# Editing a minibinder against a helix-turn-helix protein

The target is a helix-turn-helix conjugative transposon-like domain-containing protein, or possibly one domain of it. Its binding site is mostly helical, with leucines and tyrosines bordered by lysines and arginines.

Target sequence: MKRRKYKYRELLPLAVSDAAQAGDTDAVEQVLRYYEGYINKLCTRTVYDESGCPHACLDEYMKSRLENKLIRAILGVN

Starting minibinder, 70 residues: SIEEKILDILEKLMGEETDPITALAIIKILEKLLKSGGKNSSYSISIISIYIYIFKELLKEVFELEEEIQ

The two are predicted to dock like this:
């Protein structure tokens, strides 16, 4: 296991982006995993429980929308 | 280097709690910095441009979803 956590500085190679655009499912999966942390951050909402206490909650509908947008954006990059 | 500065800012956006309006403004500034750079490490700039484009598209979707919630 690497000591570094999966860091945003590790950029996705152009070859992976090109392969995802060509429909390579392994490449598409790599792209989704690469951006998953950012998508999760964008989809985290504050939800208040019955006592009024705030909680961070992942919005699954929003996550699905962003994953679909990511795929559409990848296909349109070239 | 300008490339490292851009990557540091992007990591900050991804790792910190930054509201979508501020994040989009920062992304637009980074986009302008890439354009004004003129001279290139063309491989690195190509990768960073795709990264910025993807982040911008994701932020735009967030804004569209916020409009739908109303």
């Amino acid at each position: 296991m690497k000591r570094r956590k999966y860091k945003y500085r590790e950029l996705l190679p152009l070859a992976v982006s090109d392969a995802a655009q060509a429909g390579d499912t392994d490449a598409v999966e790599q792209v989704l995993r690469y951006y998953e942390g950012y998508i999760n951050k964008l989809c985290t909402r504050t939800v208040y429980d019955e006592s009024g206490c705030p909680h961070a909650c992942l919005d699954e509908y929003m996550k699905s929308r962003l994953e679909n947008k990511l795929i559409r954006a990848i296909l349109g990059v070239n | 280097s300008i490339e490292e500065k851009i990557l540091d800012i992007l990591e900050k956006l991804m790792g910190e709690e930054t509201d979508p309006i501020t994040a989009l403004a920062i992304i637009k500034i980074l986009e302008k910095l890439l354009k004004s750079g003129g001279k290139n490490s063309s491989y690195s700039i190509s990768i960073i441009s795709i990264y910025i484009y993807i982040f911008k598209e994701l932020l735009k979707e967030v804004f569209e979803l916020e409009e739908e919630i109303q």

The binder lays helix 3 across the site, with helix 1 and a loop touching one side. Every structure and binding outcome here comes from computation, not from an experiment. Each trial edits the current lead, the best design so far, and its edits carry forward only if it takes over that role.

## Trial 1: D8L

Q: Which way does D8L move predicted binding?

A: Neither way, so the starting design stays. In helix 1, leucine reaches target Lys7 where aspartate had no stable partner. Binder Glu4 also gains target Tyr8, while binder Ser46 loses target Leu14.

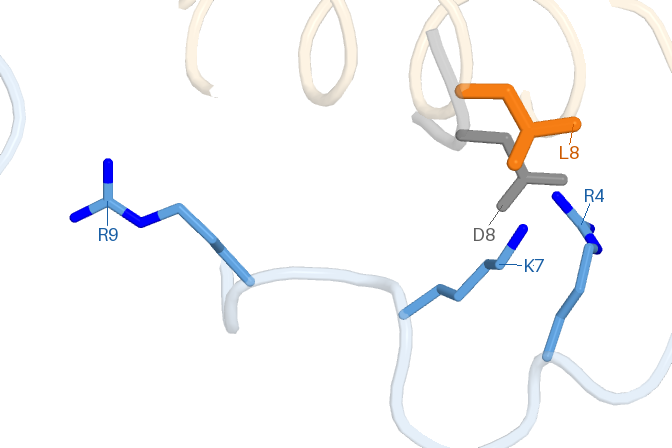
D8L near target Lys7 and Arg9, with the old side chain gray, the new one orange and target residues blue. In every panel, a dashed line is a polar contact in that particular model; some don't hold up in repeat predictions, and the text doesn't count them.

## Trial 2: S44V and I47Q

Q: Do S44V and I47Q strengthen or weaken the modelled complex?

A: They strengthen it, and this becomes the current lead. In helix 3, Gln47 keeps isoleucine's packing against target Leu11 and Leu14 and adds a hydrogen bond to the Leu12 backbone. Val44 grazes target Leu11, where serine had no steady contact. An amide suits exposed loop backbone, though neither edit is tested alone.

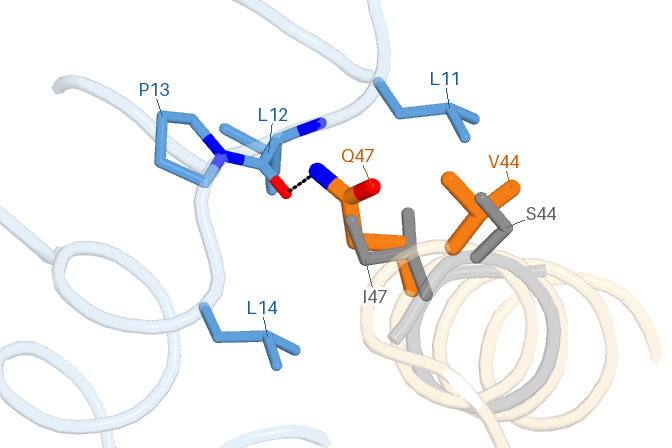
I47Q and S44V beside target Leu11, Leu12 and Leu14.

## Trial 3: E4R and E61R

Q: For predicted binding, is E4R with E61R an upgrade or a downgrade?

A: A large downgrade, with no reliable bound structure. Glu4 in helix 1 only brushes target Tyr8, but Glu61 in helix 3 forms a salt bridge with target Arg65 and lies against Leu66 and Lys69. Arginine there probably meets charge repulsion.

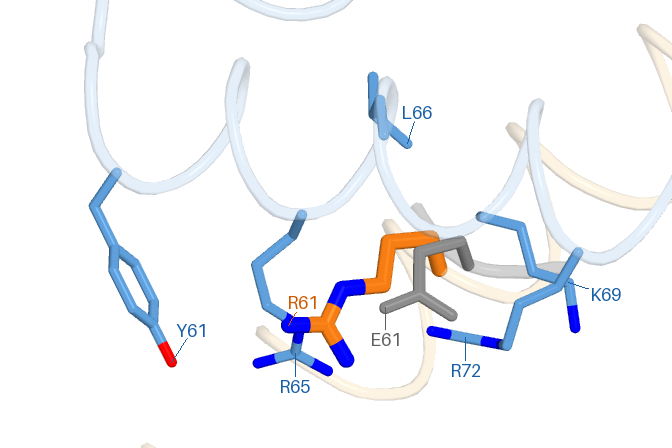
E61R, overlaid on the current lead's pose, near target Arg65 and Lys69.

## Trial 4: I54H

Q: Would I54H hurt the binder's predicted grip?

A: Yes, badly. Ile54, midway along helix 3, nestles among target Tyr35, Leu70, Ala73 and Ile74. The variant cannot be placed reliably, which suggests that a polar ring fits this greasy patch poorly, at least with its present neighbours.

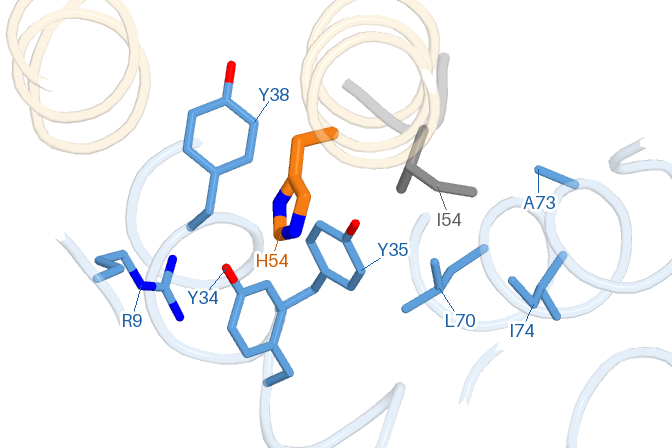
I54H, overlaid on the current lead's pose, near target Tyr35, Leu70 and Ile74.

## Trial 5: Q47M, Y51K and I54H

Q: Do Q47M, Y51K and I54H raise predicted binding?

A: No, they lower it sharply, leaving the bound arrangement uncertain. Methionine cannot make Gln47's hydrogen bond, lysine replaces a ring resting on target Leu11, Tyr34 and Tyr35, and Ile54 is lost again. The blame cannot be divided among these helix 3 edits.

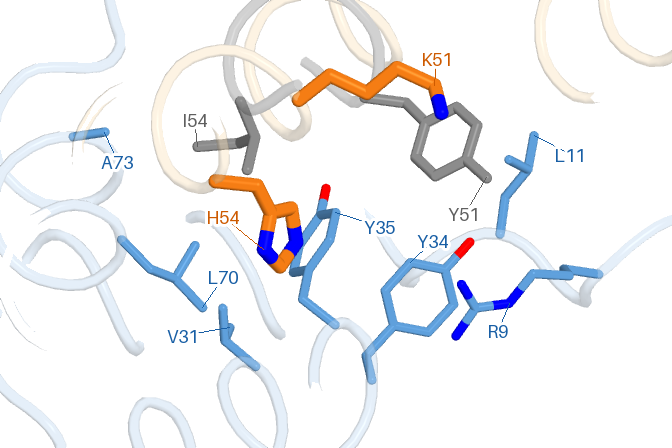
I54H and Y51K, overlaid on the current lead's pose, near target Tyr34 and Tyr35.

## Trial 6: E61R and E64K

Q: In which direction do E61R and E64K shift computed binding?

A: Steeply downward, with no dependable pose. Binder Glu61 pairs with target Arg65, and Glu64 lightly touches it. Making both positive probably turns attraction into repulsion.

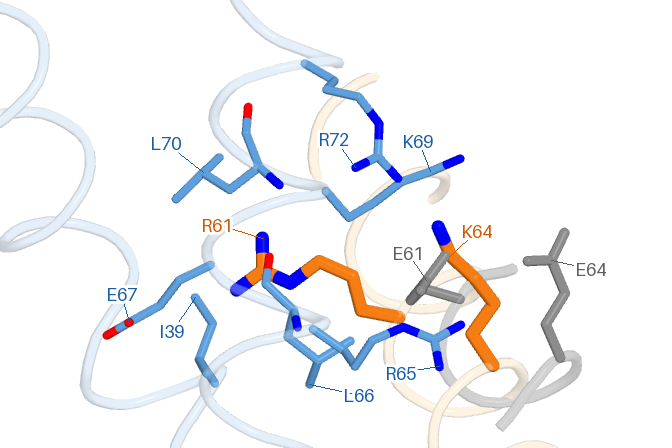
E61R and E64K, overlaid on the current lead's pose, near target Arg65 and Lys69.

## Trial 7: E16G, Y43D and L58I

Q: Is the modelled complex stronger or weaker with E16G, Y43D and L58I?

A: Neither, so the current lead stays. Gly16 loses the loop's backbone hydrogen bond to target Lys41. In helix 3, Asp43 touches target Leu14 without tyrosine's hydrogen bond, and Ile58 keeps target Leu66 but loses Tyr38 and Leu70. The contacts don't explain why these losses cost so little.

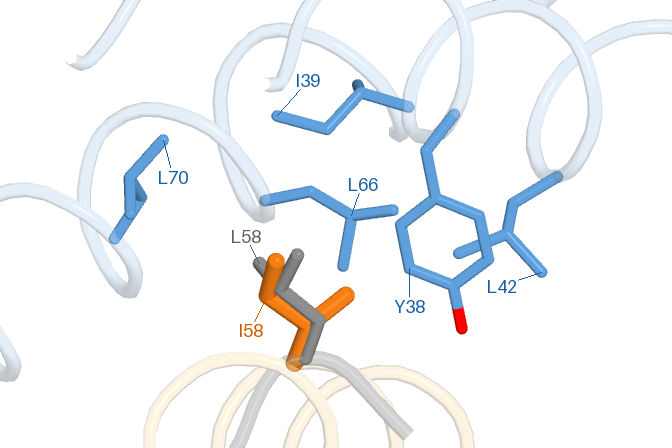
L58I among target Tyr38, Leu66 and Leu70.

## Trial 8: D8S, E11D and Y53H

Q: Are D8S, E11D and Y53H a predicted upgrade or downgrade?

A: A downgrade. In helix 1, Ser8 loses a faint contact with target Lys7, and Asp11 only skims target Tyr8, where glutamate packed and bonded to the backbone. In helix 3, His53 gives up most of tyrosine's contact with target Ala73 and Val77. The shorter side chains may simply lack reach.

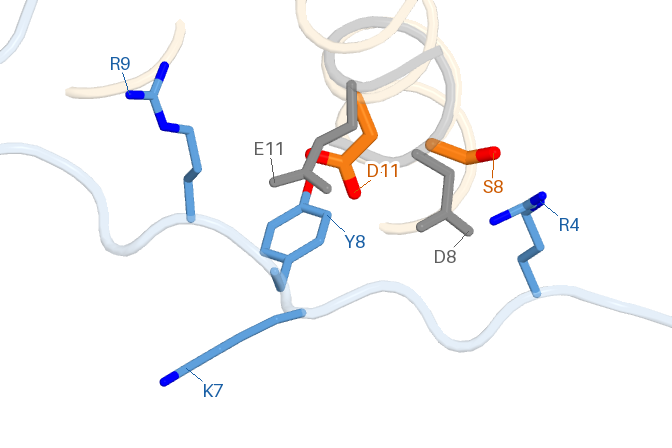
E11D and D8S near target Lys7, Tyr8 and Arg9.

## Trial 9: L58E, L59Q and E61A

Q: Would L58E, L59Q and E61A loosen the binder's modelled hold?

A: Yes, greatly, and no trustworthy pose emerges. Binder Leu58 sits against target Tyr38, Leu66 and Leu70, while Leu59 grazes target Tyr38 and Leu42. Burying polar groups there is probably costly, as is removing Glu61's salt bridge.

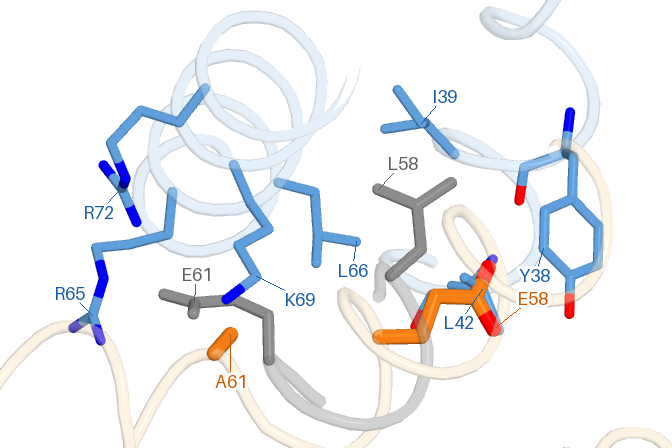
L58E and E61A, overlaid on the current lead's pose, near target Tyr38, Arg65 and Leu66.

## Trial 10: F55L

Q: Does F55L raise predicted binding?

A: It does, giving a new current lead. On helix 3, phenylalanine touches target Tyr35 and Tyr38, whereas leucine keeps only Tyr38. A smaller hydrophobic group may fit more comfortably, but the contacts alone don't explain the gain.

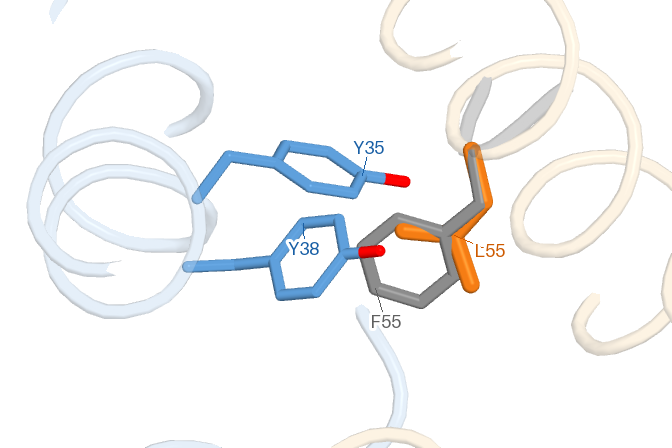
F55L beside target Tyr35 and Tyr38.

## Trial 11: L55W, E61D and I69V

Q: Which way does predicted binding go with L55W, E61D and I69V?

A: Far downward, with no convincing bound structure. Tryptophan may crowd target Tyr38, and aspartate, though still negative, may be too short to pair well with target Arg65. Binder Ile69, near the end of helix 3, has only a glancing contact with target Arg45 to lose.

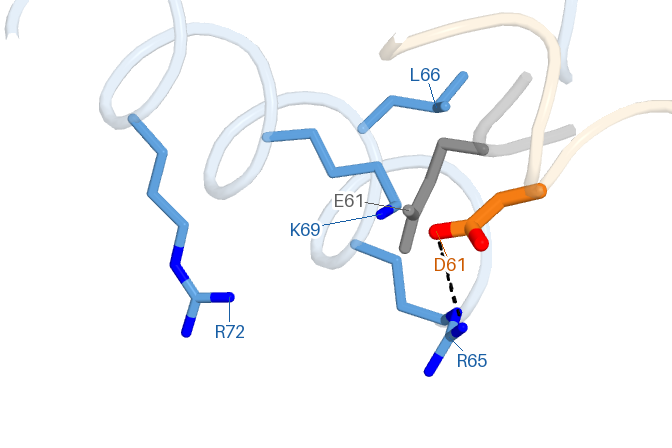
E61D near target Arg65, Leu66 and Lys69.

## Trial 12: Y51K and L58I

Q: Do Y51K and L58I strengthen or weaken the modelled complex?

A: They strengthen it greatly and enter the current lead. Lys51 gives up tyrosine's contact with target Tyr35 but stays against Tyr34, hydrogen bonding to it and to the Tyr8 backbone. Ile58 trades target Leu66 for Ile39 and keeps Leu70. Binder Asp8 and Glu11 also gain salt bridges to target Arg9.

Lysine's long chain and polar tip seem suited to linking the target's helix and loop. Both edits appear earlier in combinations that bring no gain, so context probably matters.

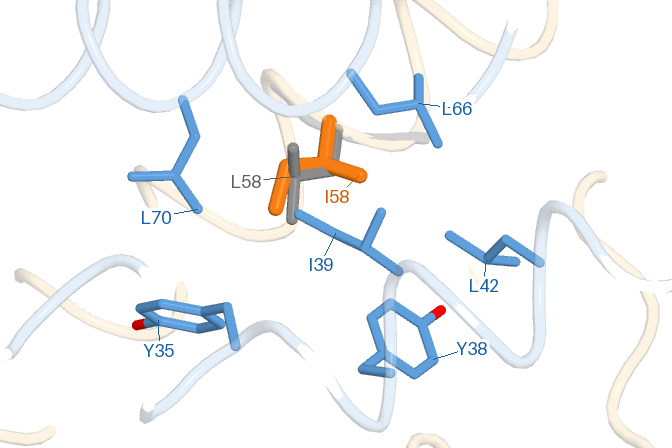
L58I among target Ile39, Leu66 and Leu70.

## Trial 13: Y53H and E57A

Q: For computed binding, is Y53H with E57A an upgrade or a downgrade?

A: A downgrade. His53 gains a hydrogen bond to the backbone of target Ala73 but loses Val77. One helical turn along, Ala57 still touches target Lys69 but cannot form glutamate's salt bridge. The new bond apparently does not cover the losses.

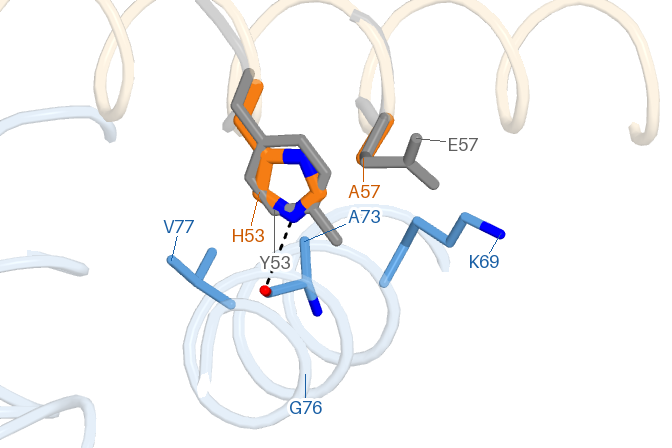
E57A and Y53H near target Lys69, Ala73 and Val77.

## Trial 14: Y43H and E61Q

Q: Would Y43H and E61Q hurt the binder's grip?

A: Yes, they are predicted to weaken it. His43 stays against target Leu14 but loses the bond to its backbone. Gln61 keeps target Leu66 and Lys69 but loses Arg65, and binder Glu57's salt bridge disappears too. Glutamine is about glutamate's size, so charge may be what is missing.

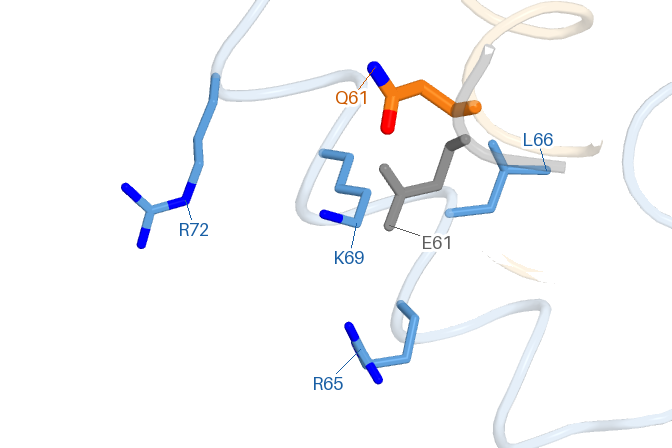
E61Q beside target Arg65, Leu66 and Lys69.

## Trial 15: E4W, E11Y and E61M

Q: Do E4W, E11Y and E61M raise expected binding?

A: No, it falls steeply, and the binder cannot be reliably positioned. In the current lead, Glu4 and Glu11 form salt bridges with target Arg9, and Glu61 with target Arg65. Uncharged replacements probably release both ends of the interface.

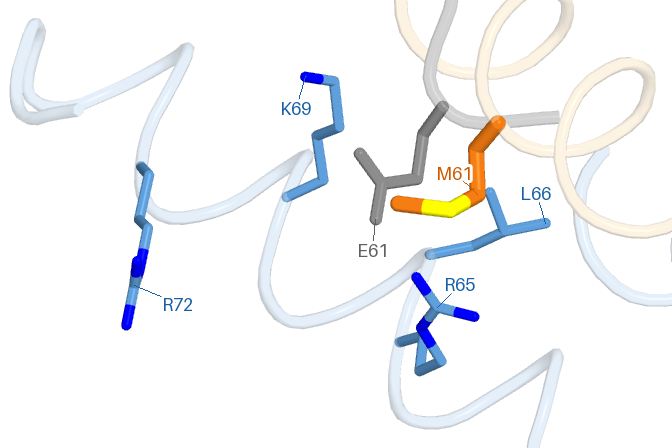
E61M near target Arg65, Leu66 and Lys69.

## Trial 16: S46R, I54H and I69R

Q: In which direction do S46R, I54H and I69R move predicted binding?

A: Upward, making this the current lead. Arg46 touches target Leu14, as serine did. His54 keeps isoleucine's contact with target Tyr35, adds a hydrogen bond to it and reaches Leu70. Arg69 forms a salt bridge with target Asp59, where isoleucine had no stable partner.

I54H alone is very costly in trial 4. The changes since then at binder positions 51, 55 and 58 may accommodate the ring, or the arginines may offset its cost.

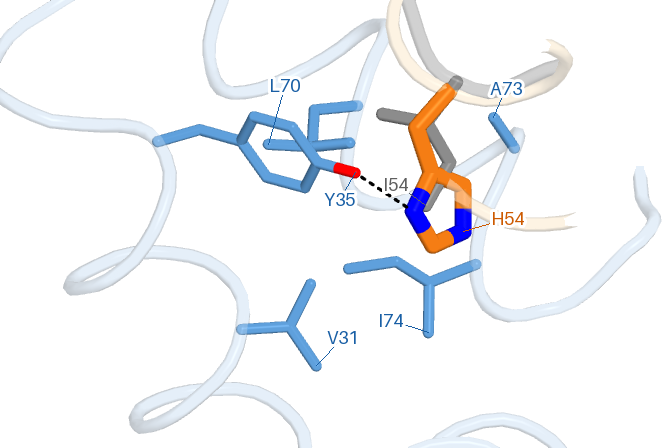
I54H among target Tyr35, Leu70 and Ile74.

## Trial 17: L65A

Q: Does L65A strengthen or weaken the modelled complex?

A: It weakens it. Late in helix 3, Leu65 covers target Tyr61 and Met62, while alanine reaches only Met62. The distant salt bridges from binder Asp8 and Glu11 to target Arg9 also vanish, so leucine's bulk may help seat the whole binder.

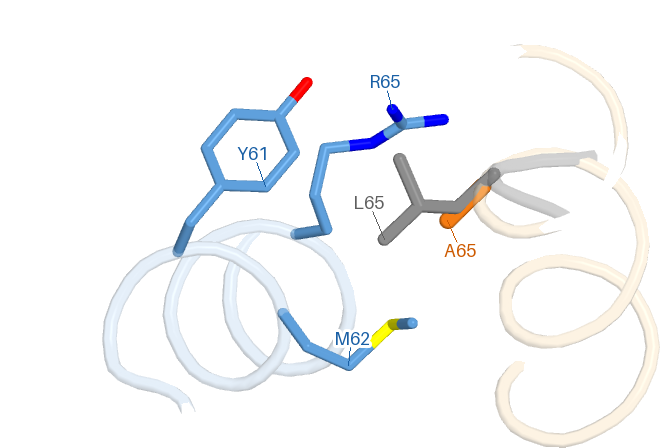
L65A near target Tyr61, Met62 and Arg65.

## What this target wants

The best design comes from trial 16. It carries S44V, S46R, I47Q, Y51K, I54H, F55L, L58I and I69R, and is predicted to bind far better than the start, with a confidently modelled interface.

Final sequence: SIEEKILDILEKLMGEETDPITALAIIKILEKLLKSGGKNSSYVIRQISIKIYHLKEILKEVFELEEERQ

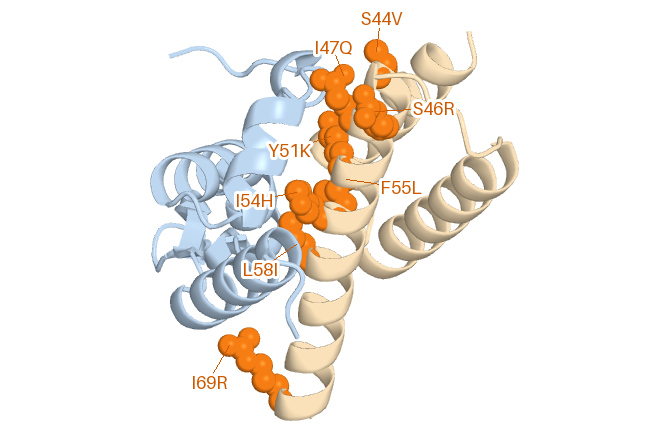
The final complex, with the target pale blue, the binder pale orange and side chains that differ from the start as orange spheres.

The predictions favor a hydrophobic stripe on helix 3: binder Leu55, Ile58, Leu59, Val62 and Leu65 against the target surface that includes Tyr35, Tyr38, Leu42, Met62 and Leu70. Beside it, they favor hydrogen bond donors, with binder Tyr43, Gln47 and Lys51 reaching target backbone. Position 54 takes isoleucine or, in the final setting, a histidine bonded to target Tyr35.

Around the edge, they favor complementary charges: binder Asp8 and Glu11 for target Arg9, Glu57 for target Lys69, Glu61 and Glu68 for target Arg65, and Arg69 for target Asp59.

Above all, the predictions argue against replacing binder Glu61. Every variant that does so fares worse, although each carries other edits too. They also disfavor trimming Leu65 to alanine and, on the weaker evidence of combined edits, putting glutamate at 58, tryptophan at 55 or histidine in place of Tyr53.